A nanobody approaching this site on a streptococcal GNAT-family acetyltransferase must fit both helical surface and an exposed β-strand, where charged and nonpolar side chains lie close together. The chemical problem is to bury the nonpolar surface without crowding it or stranding polar groups away from water.

Target sequence: MIETTFGAKAHAFTRYATKKNTVFDRGKLASHVTALPEEYEFHLIDETFYHKCLSKTWSQDLVGNFDDFQHFQDIGLGVVVTKEKQVLAGASSYSAYQGGIEIEIDTHPDFRRQGLAKAVAAKLILECLNRNLYPSWDAHTKASLALAQQLGYELSHEYIAYEIDW

Starting nanobody: QVQLQESGGGLVQAGGSLRLSCAASGTDLSINDKGWYRQAPGKEREFVAAITPDGYTGYADSVKGRFTISRDNAKNTVYLQMNSLKPEDTAVYYCAVLAQLGDGNTWKVYWGQGTQVTVSS

All structures and outcomes here are computed, and none has been checked by experiment. Residues are numbered sequentially along each chain, not by an antibody scheme. Every edit is made in the nanobody, and each design is compared with the parent sequence, the best one so far.

## Design 1

A50S+D54I scores about level with the parent sequence. In CDR2, A50 only grazes target G27, A30 and S31, whereas serine forms a hydrogen bond to the G27 backbone. Isoleucine at 54 gives up a marginal contact with target R26. The new bond may merely repay the cost of desolvating a hydroxyl. Neither edit is kept.

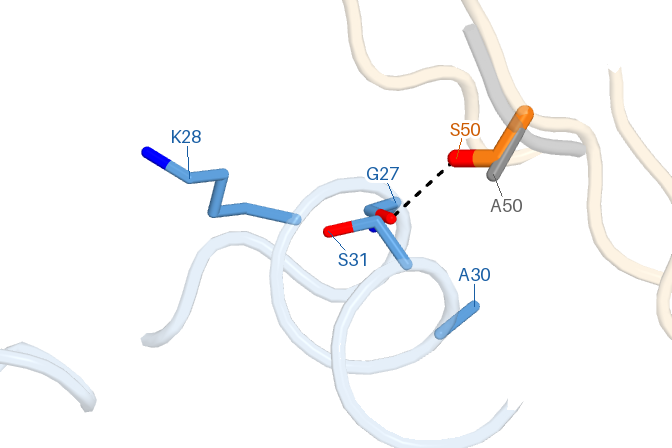
A50S beside target G27, K28, A30 and S31, with the old side chain gray, the new one orange and target residues blue. Each close-up shows one of several predicted models, with close polar atoms joined by dashes; a bond that most other predictions lack is treated as absent in the text.

## Design 2

Y110H leaves predicted affinity essentially unchanged. Either ring at this CDR3 position only brushes target E38, suggesting a peripheral role. Binder W111 gains contact with target A35 while binder T106 loses its packing on target E41. Tyrosine stays.

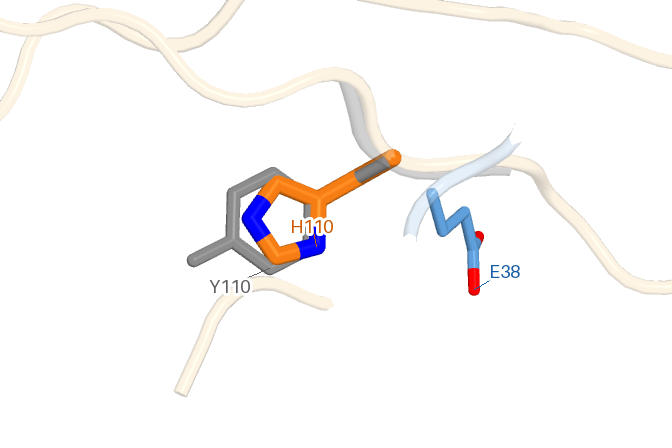
Y110H near target E38.

## Design 3

V109L is disfavored by the calculation. The CDR3 valine rests on target T34, and leucine retains that contact while reaching L36. Added nonpolar contact therefore brings no benefit, possibly because the longer side chain fits awkwardly at the end of the target helix. Valine is retained.

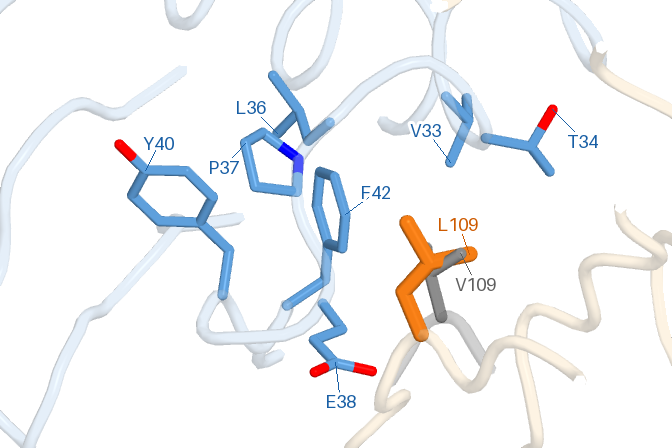
V109L among target V33, T34, L36, E38 and F42.

## Design 4

With D33Q, predicted affinity holds steady. The CDR1 aspartate lies against target A30, and glutamine adds a hydrogen bond to that residue's backbone. Ordering a longer, more flexible side chain may offset the gain. The edit is not carried forward.

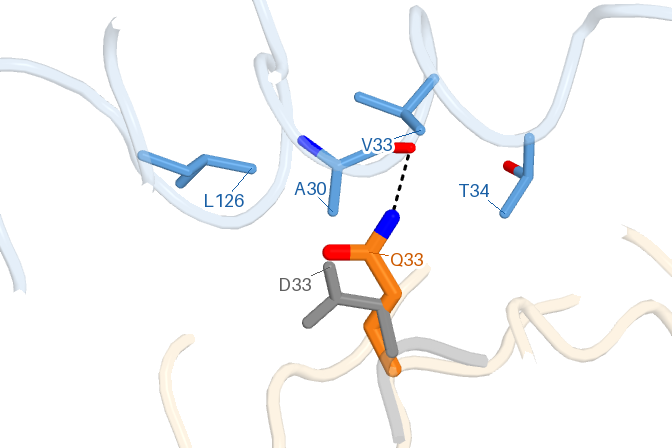
D33Q with target A30, V33, T34 and L126.

## Design 5

T57A+W107F is predicted to stabilize the complex and becomes the parent sequence. In CDR3, phenylalanine preserves the tryptophan's main-chain hydrogen bond to target F42 and its packing on F42, L44 and K123, but no longer reaches E127. CDR2 position 57 remains barely in contact with target D25 and G27. Elsewhere, binder D54 gains a salt bridge to target R26, and binder D33 meets target V33. The smaller ring may seat better on this largely nonpolar patch, although the two edits cannot be separated.

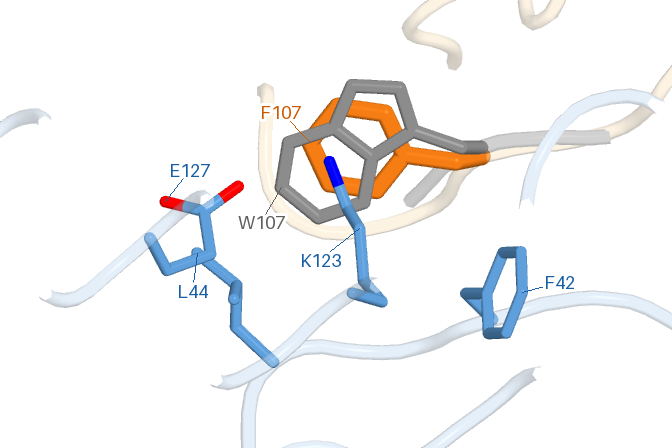
W107F against target F42, L44, K123 and E127.

## Design 6

D54G+G58S scores far below the parent sequence and is discarded. Glycine at 54 removes the salt bridge to target R26, while serine at 58 packs on target G27 and K28, which glycine only skimmed. Binder D33 and V109 also lose contact with target V33 and L36, respectively. The lost charge pair, a looser CDR2 loop or a poorly accommodated hydroxyl could each contribute.

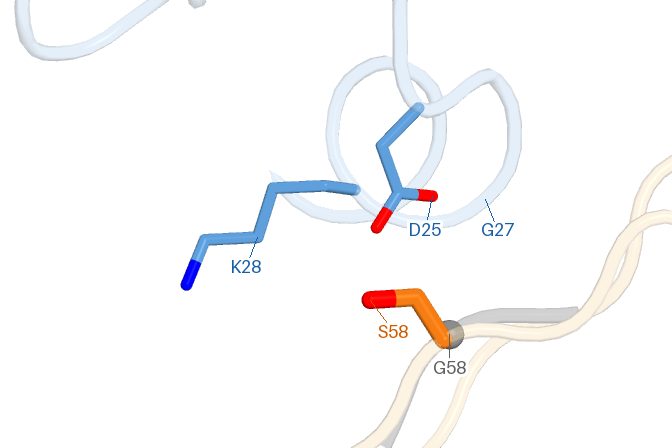
G58S next to target D25, G27 and K28.

## Design 7

For A57N+V109F, predicted affinity decreases sharply. Asparagine at 57 makes only glancing contacts with target D25, G27 and K28. Phenylalanine at 109 spreads over target V33, T34, E38 and F42, while binder framework residue Y37 loses its hydrogen bond to the target S31 backbone. The ring may pry apart neighboring contacts, consistent with the leucine result, though A57N could share responsibility. Both edits are dropped.

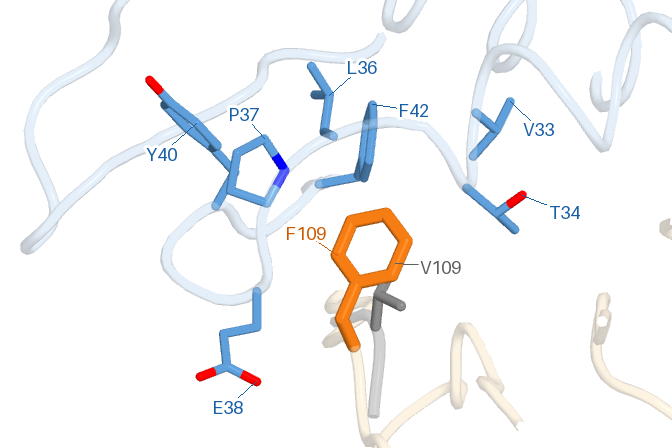
V109F among target V33, T34, L36, E38 and F42.

## Design 8

Y56H is neither favored nor disfavored by the calculation. Histidine packs on target R26 as the CDR2 tyrosine does, suggesting that either flat ring can serve beside the arginine. The parent sequence keeps tyrosine.

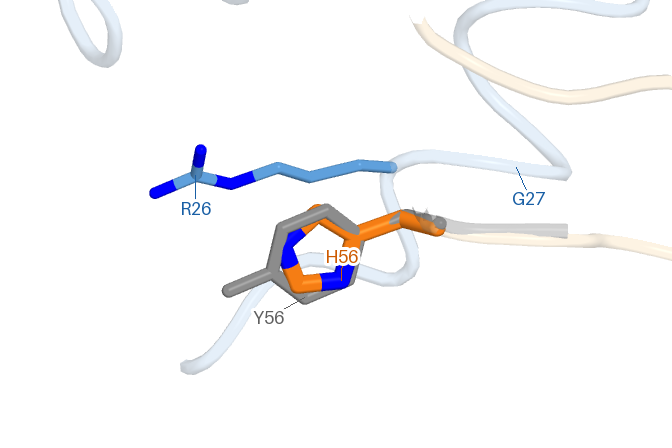
Y56H beside target R26 and G27.

## Design 9

G58A scores above the parent sequence and is carried forward. The added methyl group turns a faint contact with target G27 and K28 into steady packing. It probably fills a small gap and may also restrain the binder backbone. Serine reaches the same residues in design 6, so that loss more likely reflects its hydroxyl or the accompanying D54G than the mere presence of a side chain.

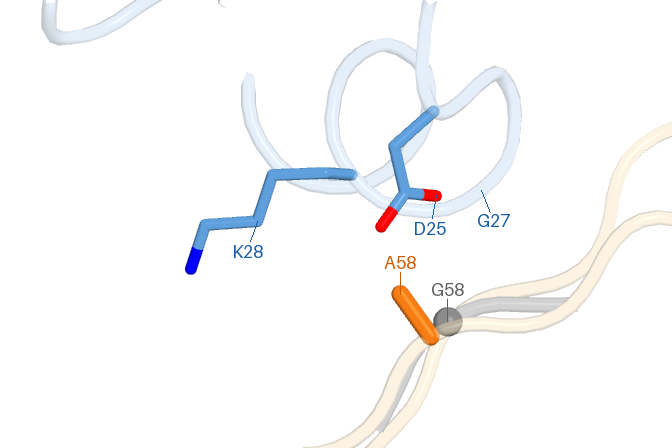
G58A next to target D25, G27 and K28.

## Design 10

T106E+F107Y is strongly disfavored by the calculation, which finds no reliable binding arrangement. In the parent sequence, CDR3 residue T106 packs on target E41 and H43 and hydrogen-bonds to H43, while F107 occupies the adjoining nonpolar patch. Glutamate could be repelled by target E41, and tyrosine could bury an unpaired hydroxyl. Both explanations are conjecture without a dependable structure, and neither edit is kept.

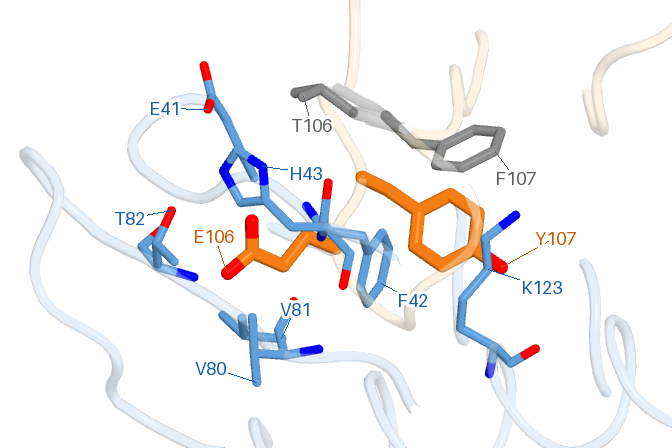
T106E+F107Y laid onto the parent's pose, with target E41, F42, H43 and K123.

## Design 11

L98G+K108R is predicted to destabilize the complex. Glycine removes the CDR3 leucine's packing on target V33, F42 and K123, and binder F107 loses contact with target L44. Arginine at 108 keeps the lysine's hydrogen bond to the target E38 backbone and adds a salt bridge to E41. The lost nonpolar packing plausibly outweighs the new charge pair, although neither edit is tested alone. The parent sequence stands.

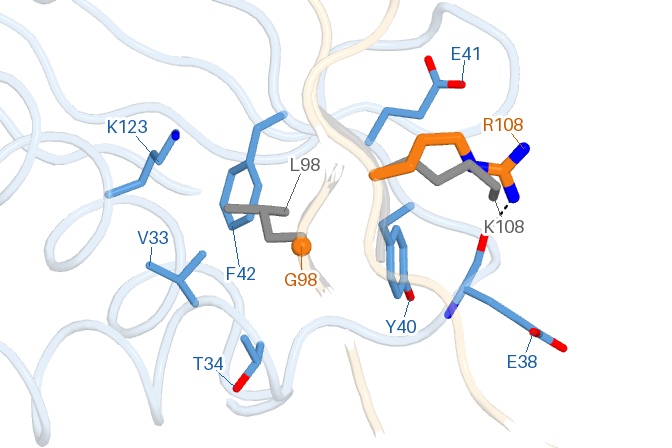
L98G+K108R with target V33, T34, E38, E41, F42 and K123.

## Design 12

With D28F, predicted affinity increases, giving a new parent sequence. Neither side chain at this CDR1 position makes sustained contact with the target. The model even loses the salt bridge from binder D54 to target R26, along with the packing of binder D33 on target V33 and binder L98 on target K123. The contacts do not explain the gain, which may arise indirectly through loop conformation.

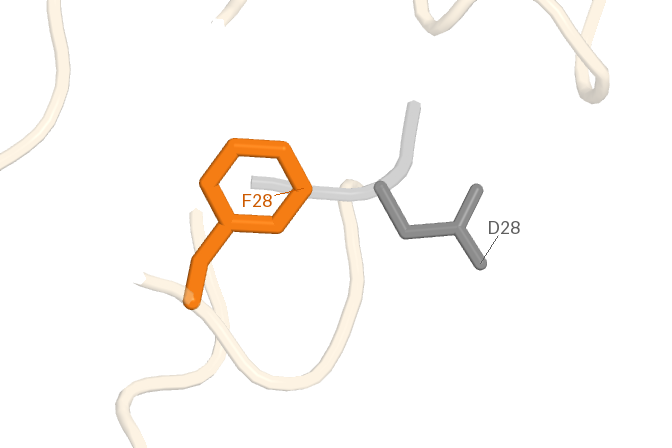
D28F with the old binder laid onto the new pose and no target residue near enough to be drawn.

## Design 13

A50Y+L98I scores well below the parent sequence, by a large margin, and is set aside. Alanine at 50 by now nestles against target A30 and S31, whereas tyrosine extends across R26, G27 and A30. Isoleucine at 98 trades target F42 for T34. Binder Y37 loses its hydrogen bond to the target S31 backbone and its packing on T34. A bulky ring may displace the binder along the helix, but the altered branching at 98 could also matter.

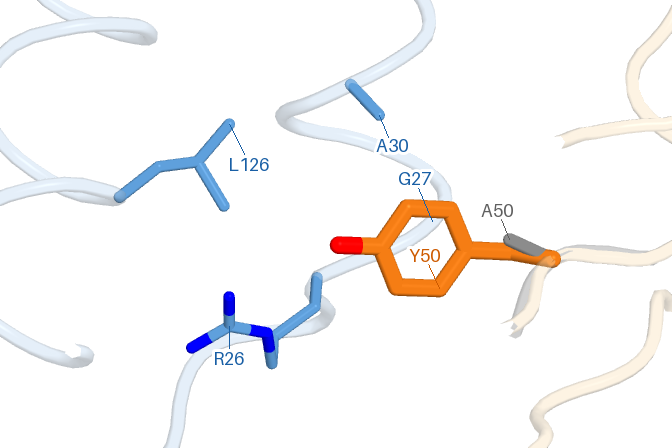
A50Y with the old binder laid onto the new pose, showing target R26, G27, A30 and L126.

## Design 14

T106V+V109I causes a large decrease in predicted affinity, and the modelled docking becomes too uncertain to assign contacts. Valine removes the hydroxyl with which T106 can bond to target H43, and isoleucine enlarges the side chain resting on target T34. This design alone cannot distinguish the two effects, and it is not retained.

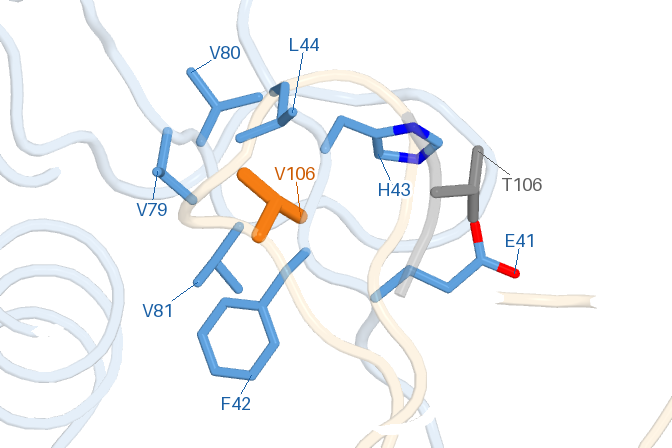
T106V laid onto the parent's pose, beside target E41, F42, H43 and L44.

## Design 15

T106V alone scores on a par with the parent sequence, which is kept. The similarly shaped valine still packs on target E41 and H43, so the hydrogen bond to H43 appears dispensable. The loss in design 14 thus points to V109I, alone or in combination, in line with the other enlargements at 109.

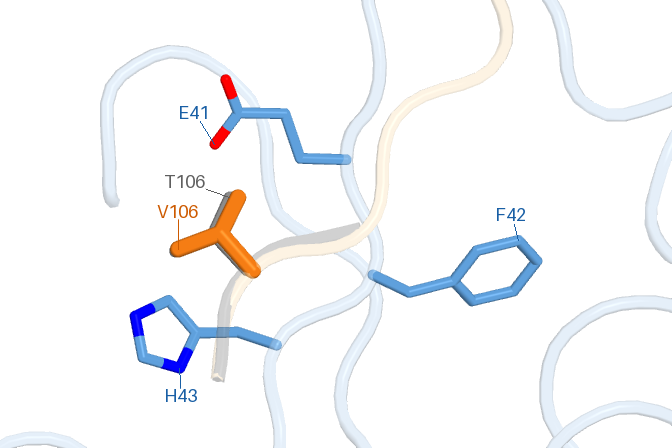
T106V against target E41, F42 and H43.

## Design 16

D54T has no appreciable effect on predicted affinity and is not adopted. Neither aspartate nor threonine holds a steady target contact, as the salt bridge to target R26 is already absent from this parent sequence. Together with design 1, this suggests that position 54 need not be charged.

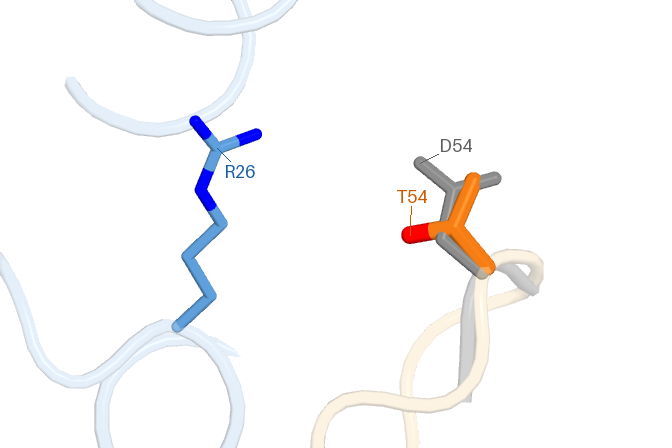
D54T near target R26.

## What the target asks of a binder

The best sequence overall is design 12, carrying D28F+T57A+G58A+W107F. It scores far above the starting nanobody, and its interface is modelled with confidence.

Final nanobody: QVQLQESGGGLVQAGGSLRLSCAASGTFLSINDKGWYRQAPGKEREFVAAITPDGYAAYADSVKGRFTISRDNAKNTVYLQMNSLKPEDTAVYYCAVLAQLGDGNTFKVYWGQGTQVTVSS

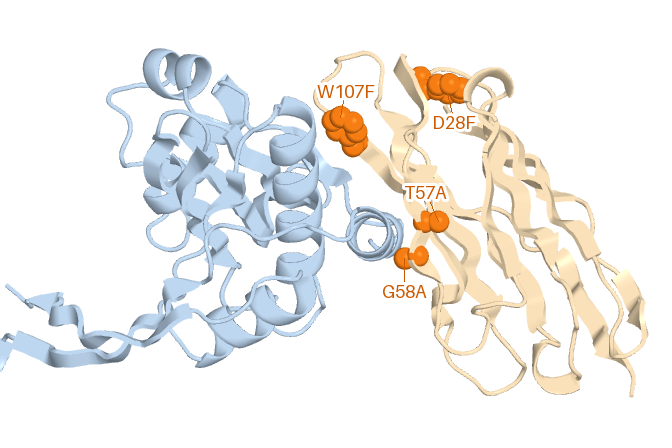
The final complex, with the target pale blue, the binder pale orange and side chains that differ from the start as orange spheres.

The predictions favor a CDR3 that pairs with the target strand, through main-chain hydrogen bonds from binder N105 to target L44 and binder F107 to target F42. Phenylalanine at 107 and leucine at 98 cover the nonpolar surface around target F42, while a compact threonine or valine suits 106. Binder K108 bonds to the target E38 backbone.

Along the target helix, the calculation favors small side chains: alanine at 58 against target G27 and K28, alanine at 50 against A30 and S31, and valine at 109 against T34. Binder Y37 supplies hydrogen bonds to this helix, and either tyrosine or histidine at 56 can rest on target R26. Phenylalanine at binder position 28 is favored without an evident contact.

Enlarging position 109 is the clearest thing to avoid. Bulk at 50, replacement of L98, and glutamate at 106 with tyrosine at 107 are also suspect, though only from paired edits. An extra hydrogen bond or salt bridge does not by itself assure higher predicted affinity at this site.